Biochemist: We have a nanobody and its target, a CarD family transcriptional regulator from Georgenia.

The target sequence is: MKFVPGQVVIHPHHGPATVAQVTTRTIRDRRVRFLTLNVHDPELSVFVPTERAEEIGVRPVVDIDGARDLFKLLLAPGEEKEKVWSRRIKNSTERLRSGDIRTIAGLIRDLTRWNADKRLSFGEMKLLRDACDPFVSELAIALSTTEDEVAAMVDAAALEGTWPSIPESVLAAAS

The starting nanobody is: EVQLVESGGGLVQAGGSLRLSCVASGINFRLQHFAWYRQPPGNERDWVATIVLTKTTYADSVKGRFTVSRDNAKNTLYLQMNSLEPEDTATYYCWDQRKDIWGQGTLVTVSS

A model of the two together, with the target as the first chain:
């Protein structure tokens, strides 16, 4: 993936960001390209070697079809809840750390459903927030709507098995 | 046919203001992510500003002087340029990131 200043990208853990600079530096006689990413919310700068950006999961915003696939994952049957808290938190942390949006969608689904059945631990609630915030921010951009509406769509999909009511104008544009 | 058409360029004195427009046709404007770039004479195209939803981001060289905005009802992207300097002289382009489409540009000349 080629990165240019002004481009909107998704950092898998920080959410939407704008590429502010692409600079080259020499480190031990090797030229290394760095991205400066200006994260949208919270406002902060992240510096990433360009070579590692794709490895970390920096990518474009999902398109409408990608958004539909993510809601399909939110609707899907979840994994059985591991009863041992320390294993459950470890597995959930690894899913979040993967940076893979499909894996993260499944994590959000499972944590949301488990929380509805029995309140999550503080650590699990933090994982759910850390997974949801960038996920919801990206989908708000992809669907041209608010984060509050996306959060409601995610809850409806995960808890009620309900396809989100995506505006017909947005759906028609994706065709 | 998908088109982006910039307008509003011209000659302006240093310290002046100018408002550029970019009118889009043949696309679903609301879904697009837009940016302004500029190409000074004899130089590479430089990023100016980006807008996605309501979030705006600016290159350091224009921050505080330029404002990007959009009007979804008019399918139009705007760049308000204030406190213009001779260094702002360039051809200004709008860019649709999702479609990877550029306008043809509008020339802004800032005289001292």
């Amino acid at each position: 993936m080629k990165f240019v200043p002004g481009q909107v990208v998704i950092h898998p853990h920080h959410g939407p960001a704008t590429v502010a600079q692409v600079t080259t530096r020499t480190i031990r006689d090797r030229r290394v390209r760095f991205l400066t990413l200006n994260v949208h919310d919270p406002e902060l700068s992240v510096f990433v070697p360009t070579e590692r950006a794709e490895e970390i999961g920096v990518r474009p915003v999902v398109d409408i079809d990608g958004a539909r696939d993510l809601f399909k994952l939110l609707l899907a049957p979840g994994e059985e809840k591991e009863k041992v808290w320390s294993r459950r938190i470890k597995n959930s942390t690894e899913r979040l750390r993967s940076g893979d949006i499909r894996t993260i969608a499944g994590l959000i689904r499972d944590l949301t459903r488990w929380n509805a059945d029995k309140r999550l631990s503080f650590g699990e609630m933090k994982l759910l927030r850390d997974a949801c915030d960038p996920f919801v921010s990206e989908l708000a951009i992809a669907l041209s709507t608010t984060e509050d509406e996306v959060a409601a769509m995610v809850d409806a999909a995960a808890l009620e098995g309900t396809w989100p009511s995506i505006p017909e104008s947005v759906l028609a544009a994706a065709s | 046919e998908v088109q982006l058409v910039e307008s509003g360029g011209g000659l302006v004195q240093a310290g002046g203001s100018l408002r550029l427009s970019c009118v889009a046709s043949g696309i679903n404007f609301r879904l697009q992510h837009f940016a302004w770039y500029r190409q000074p004479p004899g130089n590479e195209r430089d990023w100016v500003a980006t807008i996605v939803l309501t979030k705006t981001t600016y290159a350091d060289s224009v921050k505080g002087r330029f404002t990007v905005s959009r009007d979804n009802a008019k399918n139009t992207l705007y760049l308000q340029m204030n406190s213009l300097e001779p260094e702002d002289t360039a051809t200004y382009y709008c860019w649709d990131q999702r479609k990877d489409i550029w306008g043809q540009g509008t020339l802004v000349t800032v005289s001292s």

Where do they meet?

Structural biologist: CDR2, CDR3 and the framework cover target strand residues such as G6, V8 and T18, and a hydrophobic patch around V61 and I141. CDR1 lies by S144 and the target's C-terminal tail. Numbering is sequential along each chain, with no antibody scheme. Every structure and outcome here is a prediction, with no measurement behind it. Each step is compared with the parent, the best design so far.

Biochemist: Start with R98Y in CDR3. What does the arginine touch?

Structural biologist: It hydrogen-bonds to the backbone of target V62. The mutation is computed to be unfavorable, and the variant has no reliable docked position. A rigid tyrosine probably cannot reach that backbone as a flexible arginine does.

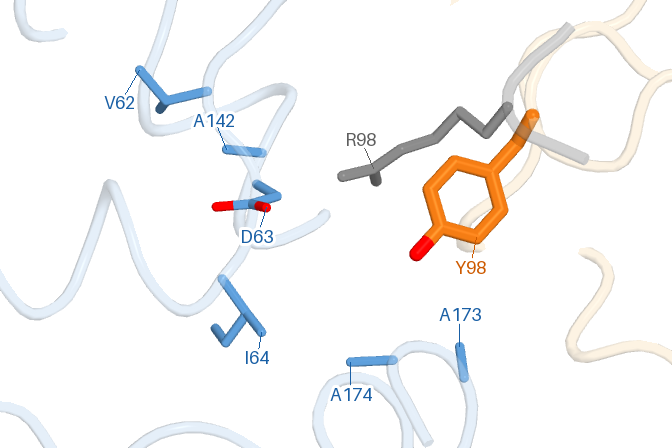
R98Y beside target V62, D63 and I64, with the old side chain gray, the new one orange and the target blue. In every panel, a dashed line is a polar contact in that particular model; the text follows the consensus of the predictions, so the two can differ.

Biochemist: What about K55R in CDR2?

Structural biologist: K55 rests against target H40 and forms a salt bridge with E43. Arginine is computed to be unfavorable, and the binding mode becomes uncertain. Since the charge is unchanged, the bulkier tip may be what fits poorly.

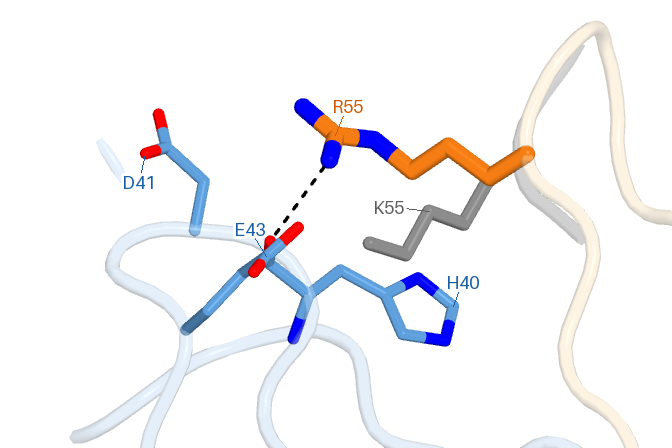
K55R with target H40, D41 and E43.

Biochemist: And L53Q, in the same loop?

Structural biologist: The leucine lies against target A140, I141 and S144. This change is computed to be about neutral, so the parent stays. Glutamine still touches I141 and hydrogen-bonds to the backbones of A140 and T145, plausibly trading some hydrophobic contact for polar bonds.

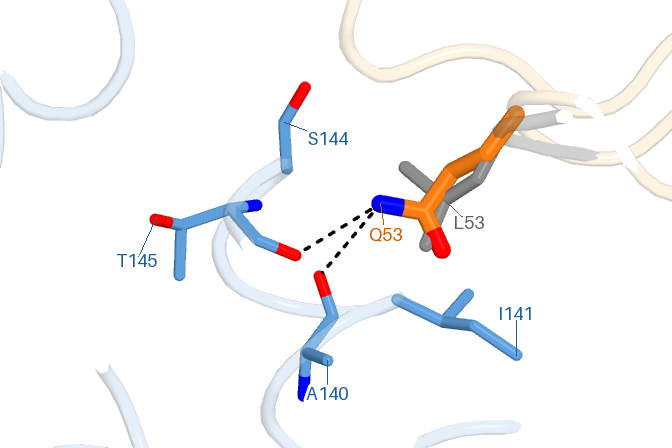
L53Q with target A140, I141, S144 and T145.

Biochemist: Over in CDR1, how does L31R fare?

Structural biologist: L31 touches A173 in the target's tail. Arginine is computed to be favorable, and this becomes the parent. It packs against V170 and hydrogen-bonds to the backbones of V170 and A172. Binder N28 gains a bond to the A172 backbone and T50 a contact with T18, though R30 loses a bond to the S144 backbone. A long hydrogen-bond donor seems to suit the exposed carbonyls at the end of this short helix.

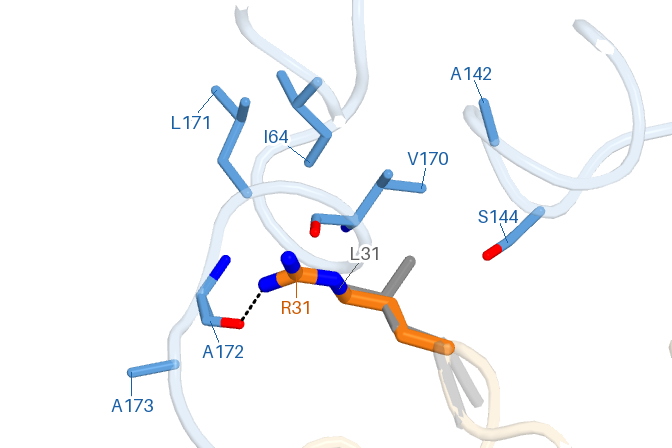
L31R with target I64, V170, A172 and A173.

Biochemist: What does N28W do nearby?

Structural biologist: N28 hydrogen-bonds to the backbones of target S169 and A172, and its main chain pairs with A173. Tryptophan is computed to be strongly unfavorable. It leans on S169 and A173 without those bonds, and new contacts from binder R31 to S144 and S169 do not compensate. The small amide probably holds the tail in a way that bulk cannot.

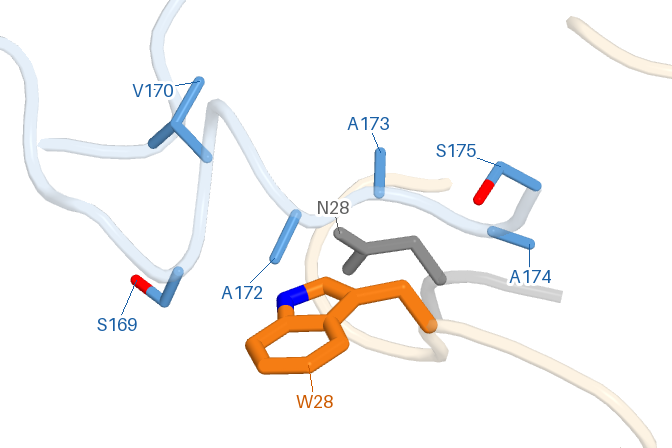
N28W with target S169, A172 and A173.

Biochemist: Suppose we take R31S.

Structural biologist: That replaces the arginine gripping target V170 and A172, and it is computed to be highly unfavorable. Serine only grazes S144 and the tail, and binder N28 loses its bond to A172. The side chain is likely too short to span the gap.

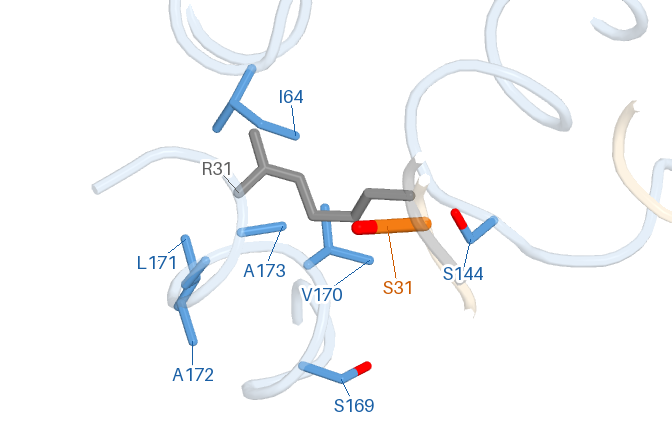
R31S with target S144, S169, V170 and A173.

Biochemist: What about the charge reversal K99E in CDR3?

Structural biologist: K99 has no lasting contact with the target. The reversal is computed to be favorable and is carried forward alongside L31R. Glutamate has no steady partner either, although the backbone of binder I27 gains a hydrogen bond to target S175. The contacts do not explain how this comes about.

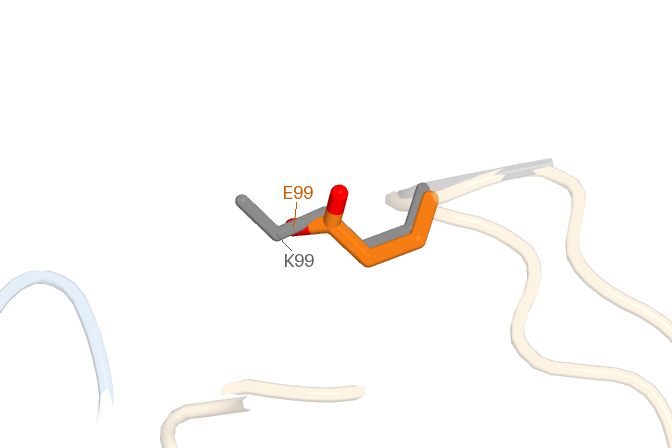
K99E, with no target residue near enough to be drawn.

Biochemist: Staying in that loop, how about Q97F?

Structural biologist: Q97 lies along target Q7 and V8 and hydrogen-bonds to the V8 backbone. Phenylalanine is computed to be very unfavorable, leaving no dependable model of the complex. Its ring cannot make that bond and may crowd the strand.

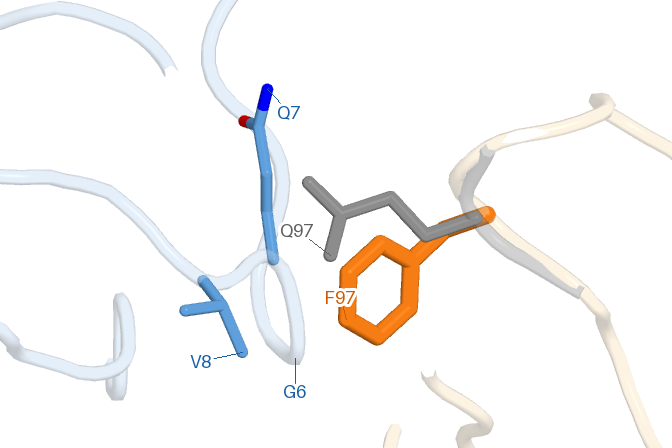
Q97F laid onto the parent's pose, with target G6, Q7 and V8.

Biochemist: And T50K in CDR2?

Structural biologist: The threonine hydrogen-bonds to the backbone of target G6 and touches T18. Here the change is computed to be sharply unfavorable, and the nanobody's placement is unresolved. A long, charged lysine probably has too little room so close to the strands.

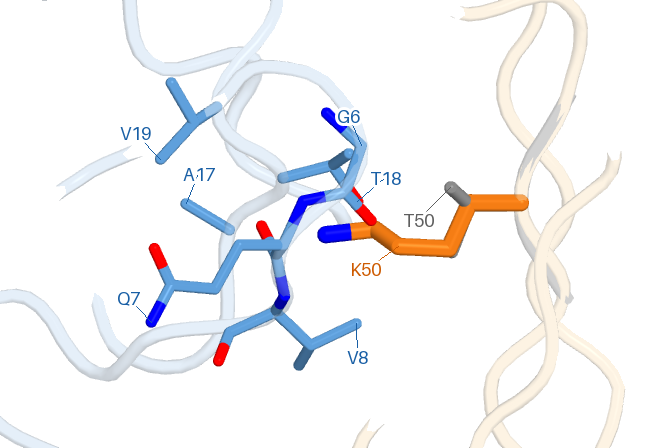
T50K laid onto the parent's pose, with target G6, V8 and T18.

Biochemist: Back in CDR1, what happens with R31H?

Structural biologist: In this parent, R31 contacts target V170 and bonds to the A172 backbone. The computed effect of histidine is unfavorable. It touches I64 and hydrogen-bonds to S144 instead, while binder I27 loses its bonds to S175 and N28 its bond to A172. The shorter side chain seems to find nearer partners and leave the tail less secure.

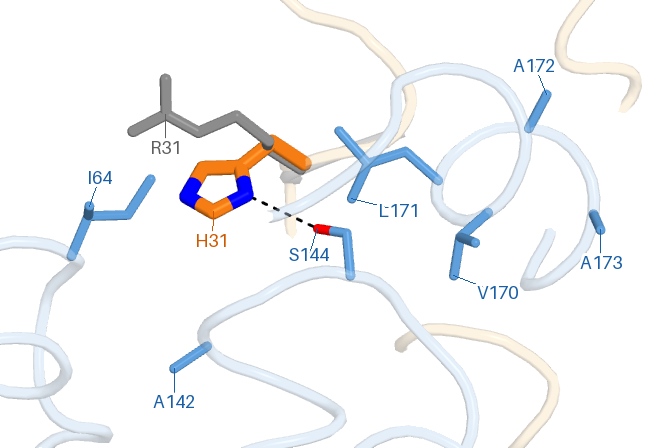
R31H with target I64, S144, V170 and A172.

Biochemist: And R31D, replacing those same arginine contacts?

Structural biologist: Aspartate is also computed to be unfavorable. It keeps a contact with target V170 and bonds to S144, but binder I27 and N28 lose the same tail bonds. A carboxylate cannot donate to backbone carbonyls. Across leucine, serine, histidine and aspartate, the likely lesson is that this position needs both length and a donor.

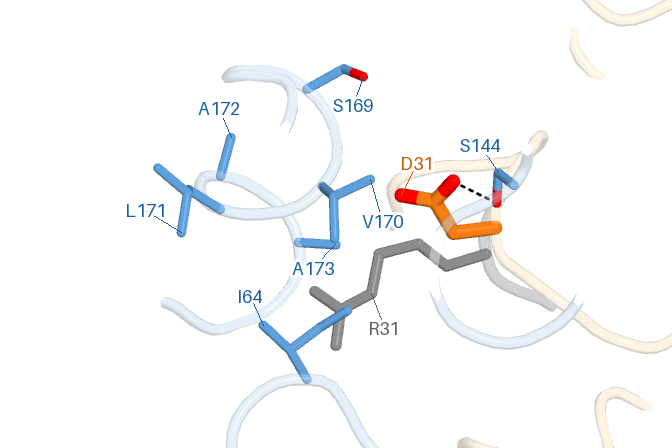
R31D with target S144, V170 and A172.

Biochemist: What does V52A do in CDR2?

Structural biologist: V52 sits against target V8 and I141. Trimming it is computed to be strongly unfavorable, and no trustworthy pose emerges. Alanine presumably leaves a hole between those hydrophobic side chains.

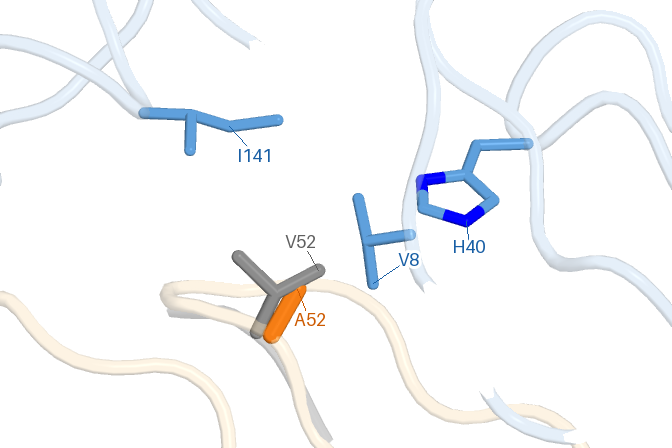
V52A laid onto the parent's pose, with target V8, H40 and I141.

Biochemist: And next door, L53V?

Structural biologist: The leucine still spans target A140, I141 and S144. Valine is computed to be unfavorable by a wide margin. It reaches only I141, and elsewhere binder I27 loses its bonds to S175 and T50 its contact with T18. Since glutamine is tolerated, reach appears to matter more here than hydrophobicity alone.

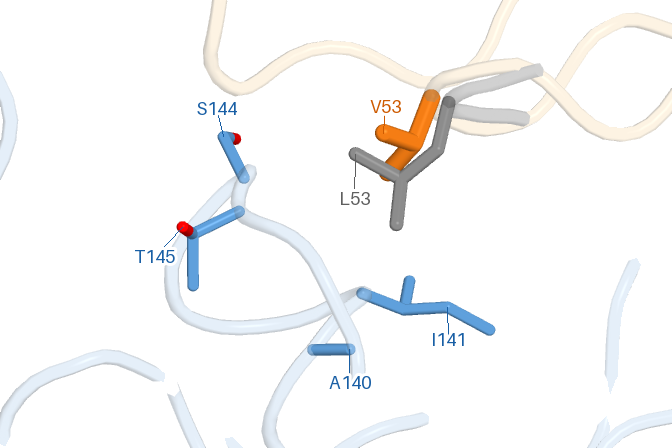
L53V with target A140, I141 and S144.

Biochemist: Further along CDR2, what about T57E?

Structural biologist: T57 both touches and hydrogen-bonds to target T18. The mutation is computed to be favorable and joins L31R/K99E in the parent. Glutamate stays against T18 and bonds to N38, so its extra length probably helps it bridge the strands. Binder N28 and F29 gain bonds to V170 and S175 respectively, while I27 loses a bond to S175 and K55 one to the H40 backbone.

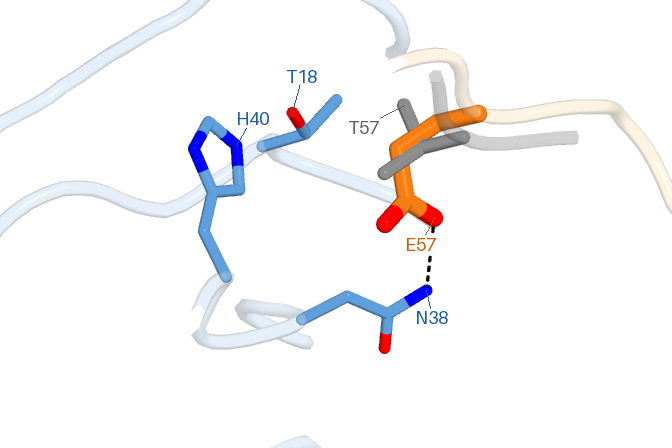
T57E with target T18, N38 and H40.

Biochemist: How does H33Y in CDR1 turn out?

Structural biologist: H33 rests on target V61 and I141. Tyrosine is computed to be favorable and is kept. It retains those contacts and extends to V8, so the larger ring likely covers the hydrophobic patch more fully.

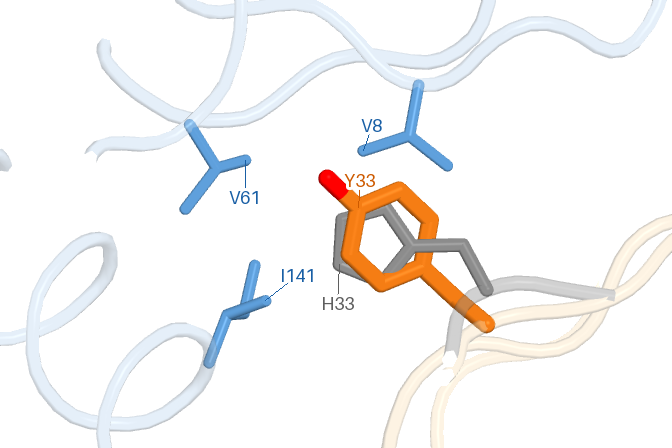
H33Y with target V8, V61 and I141.

Biochemist: Which design comes out best overall?

Structural biologist: The one carrying L31R/H33Y/T57E/K99E. It is computed to be far more favorable than the start, and its interface is predicted with confidence.

Its sequence is: EVQLVESGGGLVQAGGSLRLSCVASGINFRRQYFAWYRQPPGNERDWVATIVLTKTEYADSVKGRFTVSRDNAKNTLYLQMNSLEPEDTATYYCWDQREDIWGQGTLVTVSS

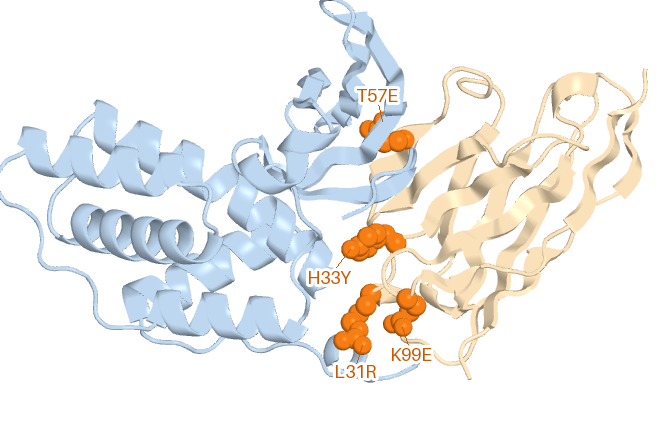
The final complex, with the target pale blue, the nanobody pale orange and the mutated side chains as orange spheres.

Biochemist: So what does this target want from a binder?

Structural biologist: The predictions favor a well-filled hydrophobic center, with binder Y33 and V52 over target V8 and I141, and a side chain as long as leucine or glutamine at position 53. Around it they favor hydrogen bonds to exposed target backbone, from a compact T50 to G6, Q97 to V8, R98 to V62, and N28 and R31 to the tail.

They also favor lysine at 55 beside target E43, glutamate at 57 reaching N38 and, for unclear reasons, glutamate at 99. Framework Y37 and W47 sit around target P5, though no step tests them. What the predictions disfavor is shortening binder positions 31, 52 or 53, putting aromatic rings at 28, 97 or 98, and enlarging 50 or 55, even when the charge stays the same.